Student: The target is a carrier domain-containing protein from Bacillales.

Target sequence: MTLDDFRSMVSEISNIPLEKIQNHSSFQEDLGMDSLSMVNLIIEISKRFGLDLGTIQSFEDIKSVENLYRTLTGGRSL

Starting nanobody, numbered sequentially: QVQLQESGGGLVQAGGSLRLSCAASGRISSTYAMGWFRQAPGKEREFVAAITLSGGSTKYVDSVKGRFTISRDNSKNTVYLEMNSLKPEDTAVYYCGAIHELLIYVPLAFFVKYWGQGTQVTVSS

Predicted starting complex, target first:
């Protein structure tokens, strides 16, 4: 899964237009998501791809689109 | 709506024991875990322990393993924290919280949906 694919999935789950979602976007500060919306996003991504949430160690890991992508996937070669 | 009510806090000598209770009013989905966070003055609220409501899986912060035990009584919508071998560094306000069960392994205070009002635990040296 590429970062572009990940951004599209974030758009689909959050209903935020894709053009507003940048690689560096902060979910809260830039995209206006609250904690419950972020929980739903993370849980839905984990379900769709069978990802291990244990890789999340701090809020920094989930703060932005690229941080969450890196933390959950480590890149495409999982 | 869910309201969480803590009880059982107090003053205790180092090496002593306390049992905290957290009763939930209203319906809480079985997809949640309930647990405990604590906050010392001037510090961030930190995770202590949690238990899933559906499967009874538990998670503890390393500093309390072997000393604290979390348990549940689903018939009473109540979670307990048995605290043994208490140390002065355990002094804090203890908050009950509810978090989605899939996030028990990432128990950030940011993810807690329902909070209690807190109960003070003071461990004197």
């Amino acid at each position: 899964m590429t970062l572009d694919d990940f951004r599209s999935m974030v758009s689909e789950i959050s209903n935020i237009p894709l053009e507003k979602i940048q690689n560096h976007s902060s979910f809260q500060e830039d995209l206006g998501m609250d904690s419950l919306s972020m929980v739903n996003l993370i849980i839905e991504i984990s379900k769709r791809f069978g990802l291990d949430l244990g890789t999340i160690q701090s809020f920094e890991d989930i703060k932005s689109v690229e941080n969450l992508y890196r933390t959950l996937t480590g890149g495409r070669s999982l | 709506q869910v309201q969480l009510q803590e009880s059982g806090g107090g003053l205790v000598q180092a090496g002593g024991s306390l049992r905290l209770s957290c009763a939930a009013s209203g319906r809480i989905s079985s997809t949640y875990a309930m647990g405990w966070f604590r906050q010392a003055p001037g510090k961030e609220r930190e995770f202590v322990a949690a238990i899933t409501l559906s499967g009874g899986s538990t998670k503890y912060v390393d500093s309390v393993k072997g000393r604290f035990t979390i348990s549940r009584d689903n018939s009473k919508n109540t979670v307990y924290l048995e605290m043994n071998s208490l140390k002065p560094e355990d002094t804090a306000v203890y908050y009950c919280g509810a978090i989605h069960e899939l996030l028990i392994y990432v128990p950030l205070a940011f993810f807690v949906k329902y909070w209690g009002q807190g109960t003070q635990v003071t461990v004197s040296s």

Every structure and binding outcome here is computed rather than measured.

What does F111S do in the nanobody's CDR3?

Tutor: The starting design has no reliable pose, so F111 has no assignable partners. The variant is predicted to bind more weakly. Its placement is also uncertain, leaving no contacts to explain why.

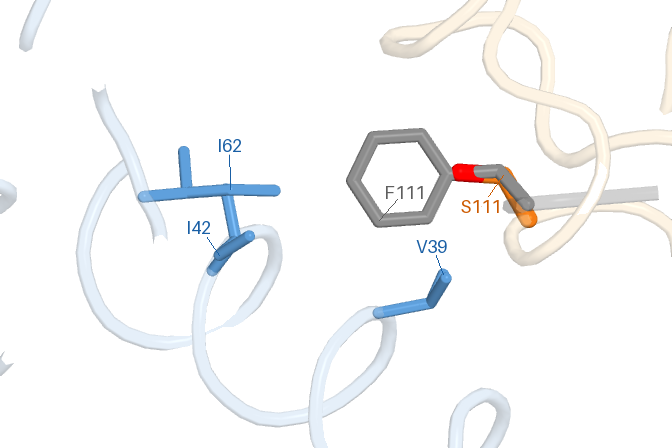
F111S beside target V39, I42 and I62, with the old side chain gray, the new one orange and target residues blue. In every panel, a dashed line is a polar contact in that particular model; the discussion ignores those that don't recur across predictions.

Student: What about K113A, further along the loop?

Tutor: K113's partners are equally unknown. Predicted affinity is about unchanged, and removing the charge leaves the pose unresolved.

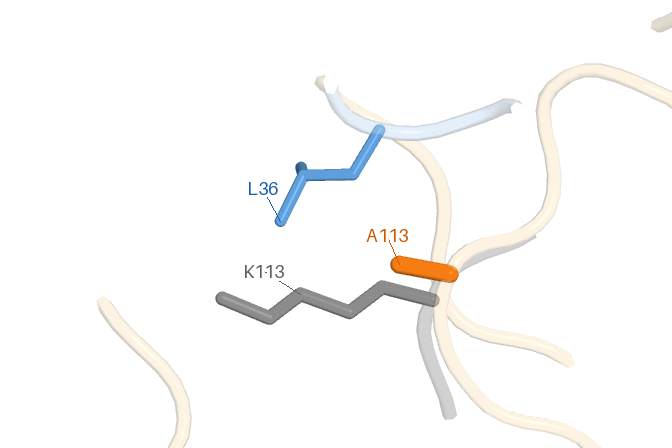
K113A near target L36.

Student: And F111K, putting a charge in place of the ring?

Tutor: Again there are no dependable contacts to start from. This variant ranks lower and remains poorly placed. Serine and lysine both sacrifice a hydrophobic side chain, which may be the cost.

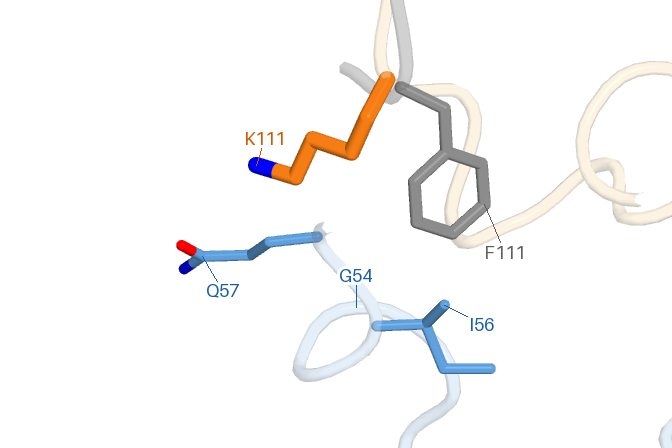
F111K near target G54, I56 and Q57, with the old binder overlaid on the new pose.

Student: How does L108F fare?

Tutor: L108, also in CDR3, has no established partners yet. With the larger aromatic side chain, predicted binding stays much the same, and the pose is still doubtful.

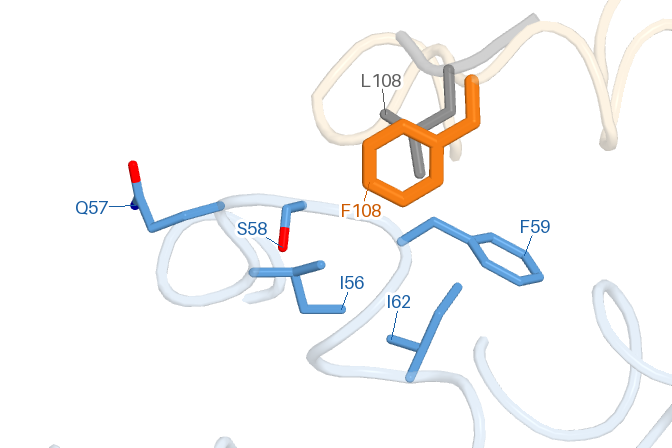
L108F beside target I56, Q57, S58, F59 and I62.

Student: What happens with I99K, at the base of CDR3?

Tutor: I99 cannot be placed against the target either. The variant is predicted to bind far more tightly and becomes the parent sequence. K99 makes no consistent target contact, so direct interactions don't explain the gain. It might influence how the loop is presented.

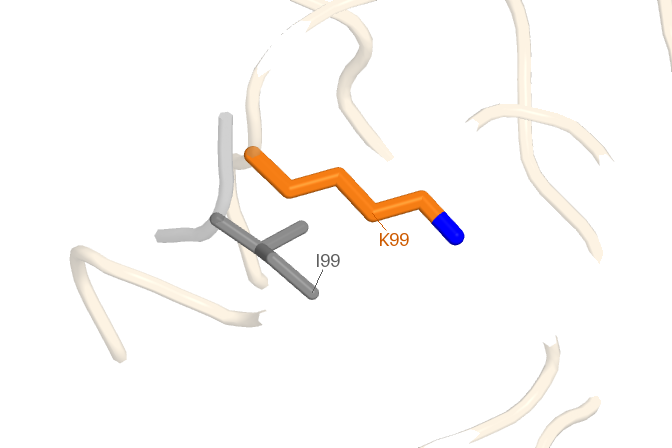
I99K, with no target residue close enough to draw.

Student: With K99 in place, what does L103Y do?

Tutor: L103 rests against the target's I43 and L53. Predicted affinity is much lower, and the pose becomes unreliable. Perhaps the larger ring cannot be accommodated with the rest of this loop as it stands.

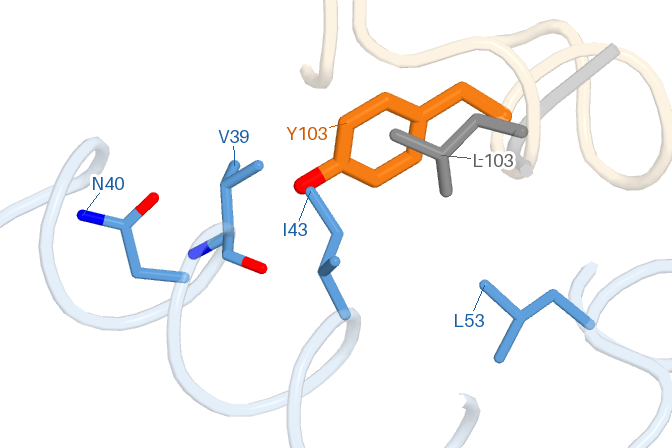
L103Y overlaid on the earlier pose, near target V39, N40, I43 and L53.

Student: What about F111M?

Tutor: F111 now lies against the target's V39, I42, I56 and I62. Methionine is expected to help, and this becomes the parent sequence. M111 keeps only V39 and I62 as partners. A slimmer, flexible side chain may fit more easily while staying hydrophobic, unlike serine or lysine.

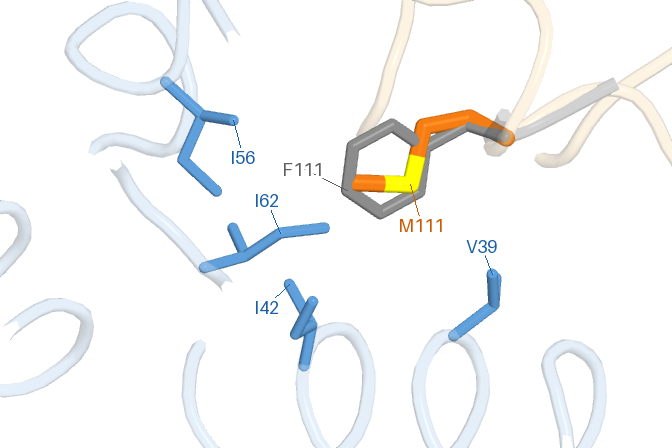
F111M among target V39, I42, I56 and I62.

Student: And K113V on that parent?

Tutor: K113 has no regular partner on the target. The variant ranks about level, so the parent stays. V113 grazes the target's L36, while M111 trades the target's V39 for I56, apparently an even exchange.

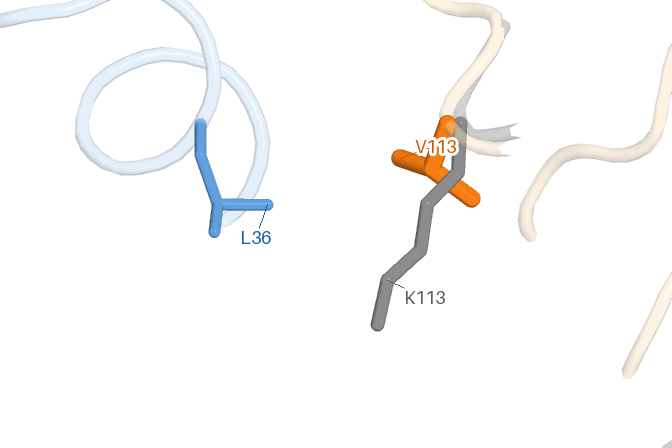
K113V near target L36.

Student: How does L102Y compare?

Tutor: L102 leans on the target's K47. Predicted binding is weaker with tyrosine. Y102 meets the same lysine, so the ring finds no new partner, and the contacts don't account for the loss.

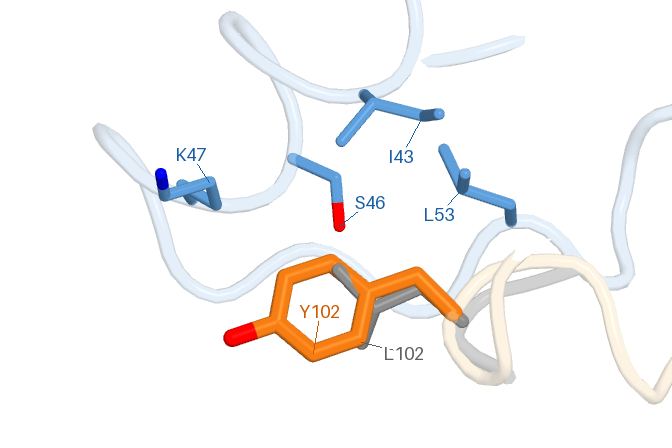
L102Y near target I43, S46, K47 and L53.

Student: What if H100V, L102F and L103F come together?

Tutor: H100 and L103 both touch the target's I43, and L102 touches its K47. The combination is expected to hurt greatly. No trustworthy pose remains. Two adjacent rings could crowd that helix, but no single replacement can be blamed.

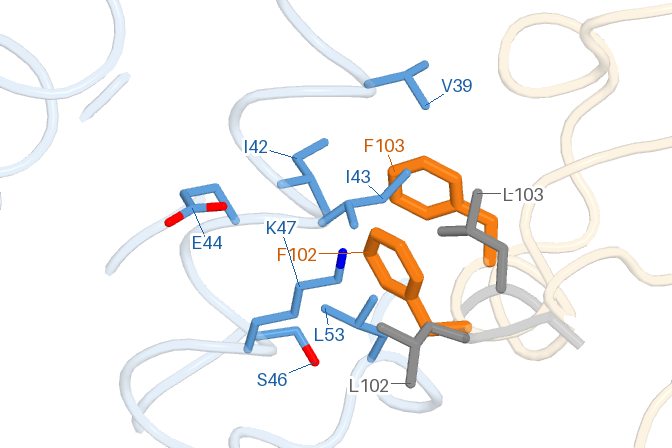
L102F and L103F overlaid on the earlier pose, near target V39, I42, I43, S46, K47 and L53.

Student: What about combining L103Y, M111V and K113V?

Tutor: In the parent, L103 touches the target's I43, M111 touches its V39 and I62, and K113 has no stable partner. Predicted affinity is higher, and all three replacements enter the parent sequence.

Y103 hydrogen-bonds to the backbone of target V39 and packs against V39, I42, I43 and L53. V111 only brushes the target's V39, and V113 its L36 and V39. The binder's L108 also gains target F59, and F110 gains target Q28. Tyrosine was unfavorable alongside F111, so a smaller residue at 111 may make room for it, though this variant cannot apportion the credit.

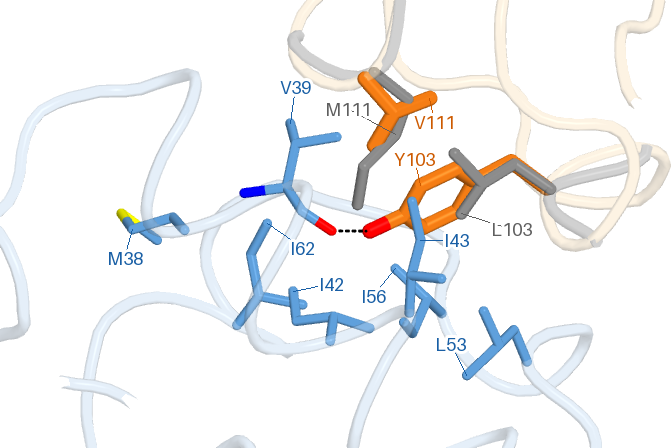
L103Y and M111V near target M38, V39, I42, I43, L53, I56 and I62.

Student: How do H100F, L102Y and F110L do together?

Tutor: H100 contacts the target's I43 and L102 its K47, while F110 spreads across target Q28, S35, M38, V39, F59 and I62. This variant ranks far lower, with no dependable pose. Leucine may cover that broad patch poorly, but L102Y was already unfavorable alone, and H100F could contribute too.

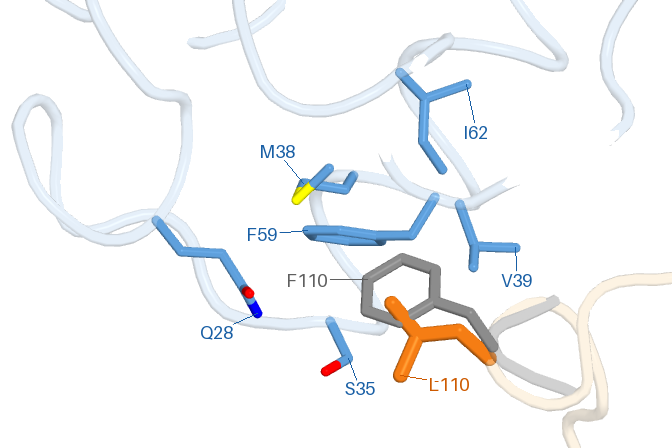
F110L overlaid on the earlier pose, near target Q28, S35, M38, V39, F59 and I62.

Student: And V106L, which adds a single carbon?

Tutor: V106 sits against the target's L53 and I56. The variant is predicted to bind much more weakly, and its placement becomes uncertain. This spot probably suits a short, branched side chain, with little room for leucine's reach.

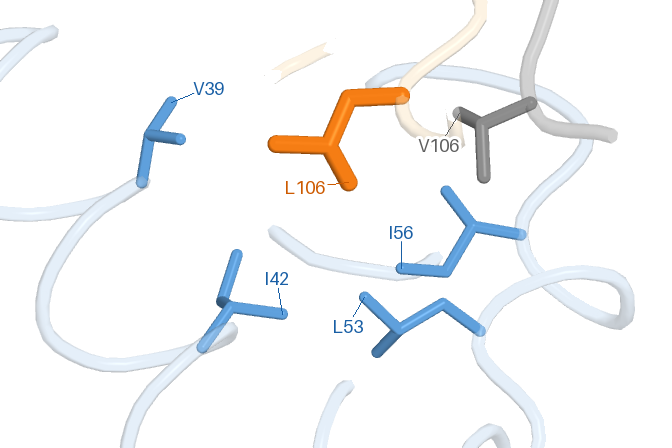
V106L beside target V39, I42, L53 and I56.

Student: What about T31N in CDR1, with Y105G and P107V?

Tutor: T31 has no lasting target contact, Y105 skims the target's G54, I56 and Q57, and P107 rests on its Q57. Predicted binding is far weaker, and the pose is no longer credible. Adding glycine and removing proline could loosen CDR3, although the three effects aren't separable.

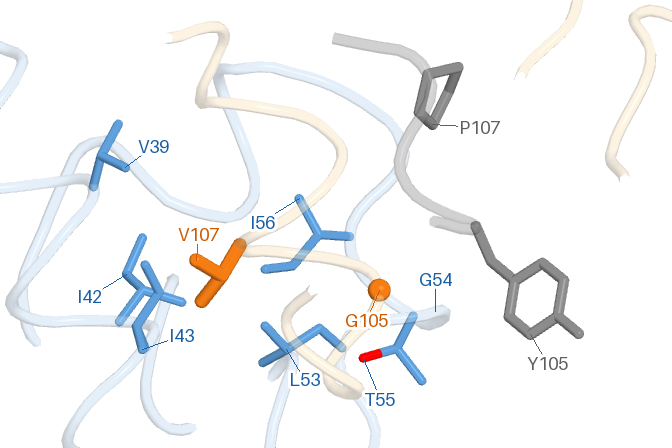
P107V and Y105G overlaid on the earlier pose, near target V39, I42, I43, L53, G54, T55 and I56.

Student: What does reverting with Y103L do?

Tutor: Y103 has its hydrogen bond to the backbone of target V39, and packs against V39, I42, I43 and L53. The reversion is expected to hurt. L103 retains just I43 and L53. V111 settles closer to the target's V39, but L108 loses the target's F59. This isolates tyrosine's benefit in this parent, plausibly from both its hydroxyl and its wider surface.

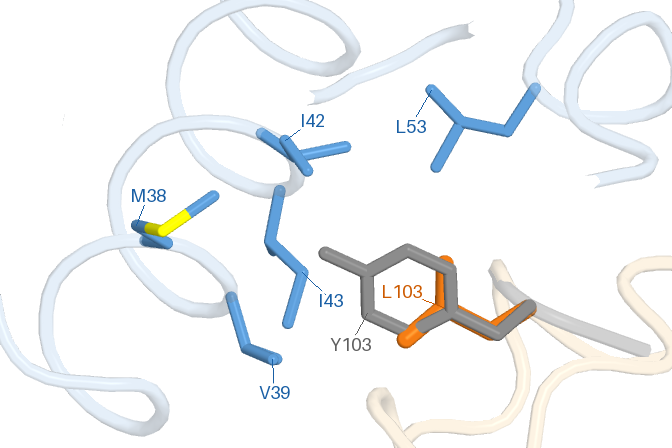
Y103L near target M38, V39, I42, I43 and L53.

Student: And H100Y, Y103F and L108F as a set?

Tutor: H100 touches the target's I43, Y103 has the contacts just described, and L108 lies along target I56, Q57, S58 and F59. Predicted affinity is far lower, without a reliable pose. Phenylalanine at 103 cannot make the hydroxyl's hydrogen bond, but added bulk at 100 or 108 may matter as well.

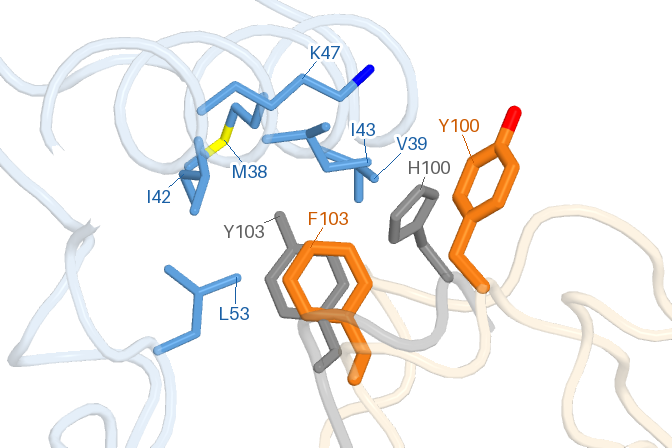
Y103F and H100Y near target M38, V39, I42, I43, K47 and L53.

Student: What happens with V111F, restoring the original ring?

Tutor: V111 makes only glancing contact with the target's V39. The variant ranks much lower. F111 reaches target V39, I42, I56 and I62, yet L108 loses target F59 and F110 loses target Q28. Since Y103 also uses V39 and I42, the two rings may compete for space and shift their neighbors. That would fit the earlier result of L103Y alongside F111.

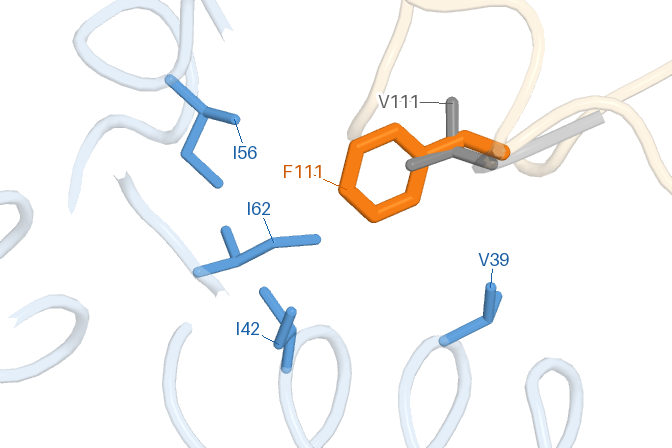
V111F among target V39, I42, I56 and I62.

Student: How about Y103W, Y105S and V106L?

Tutor: Y103 grips the target helix around V39, Y105 lightly meets target G54, I56 and Q57, and V106 contacts target L53 and I56. Together the replacements are expected to hurt badly, and the pose turns uncertain. V106L alone was very costly, so this says little about tryptophan or serine.

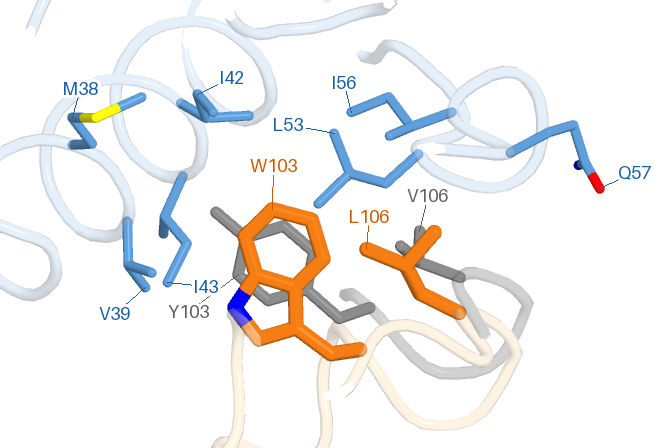
Y103W and V106L near target M38, V39, I42, I43, L53, I56 and Q57.

Student: Which design comes out best overall?

Tutor: The one carrying I99K, L103Y, F111V and K113V relative to the start. It is predicted to bind far more tightly than the starting nanobody, with a confidently modelled interface.

Its sequence is: QVQLQESGGGLVQAGGSLRLSCAASGRISSTYAMGWFRQAPGKEREFVAAITLSGGSTKYVDSVKGRFTISRDNSKNTVYLEMNSLKPEDTAVYYCGAKHELYIYVPLAFVVVYWGQGTQVTVSS

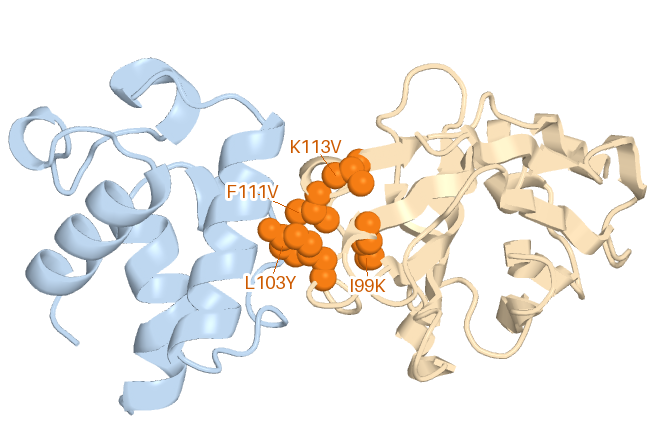
The final complex, with the target pale blue, the binder pale orange and side chains that differ from the start as orange spheres.

Student: So what does this target want from a binder?

Tutor: The predictions favor a CDR3 that fits closely over a largely hydrophobic surface. Tyrosine at 103 covers target V39, I42, I43 and L53 and bonds to V39's backbone, helping when paired with a small hydrophobic residue, valine, at 111. F110 spreads its ring over the patch around target M38, V39, F59 and I62. Compact V106 meets target L53 and I56, while P107 and L108 follow the stretch from I56 to F59. H100 and L102 rest on target I43 and K47. The preferences at 100, 107, 108 and 110 are less certain, since in a well-placed binder they change only in groups.

Lysine is favored at 99 despite lacking steady target contact, and 113 appears tolerant. The predictions argue against leucine at 106, tyrosine at 102 and phenylalanine at 111, especially alongside Y103. Serine and lysine at 111 also look unfavorable, though only in the poorly placed starting design. Here, a side chain that touches more of the target can still lower predicted affinity, probably by displacing its neighbors.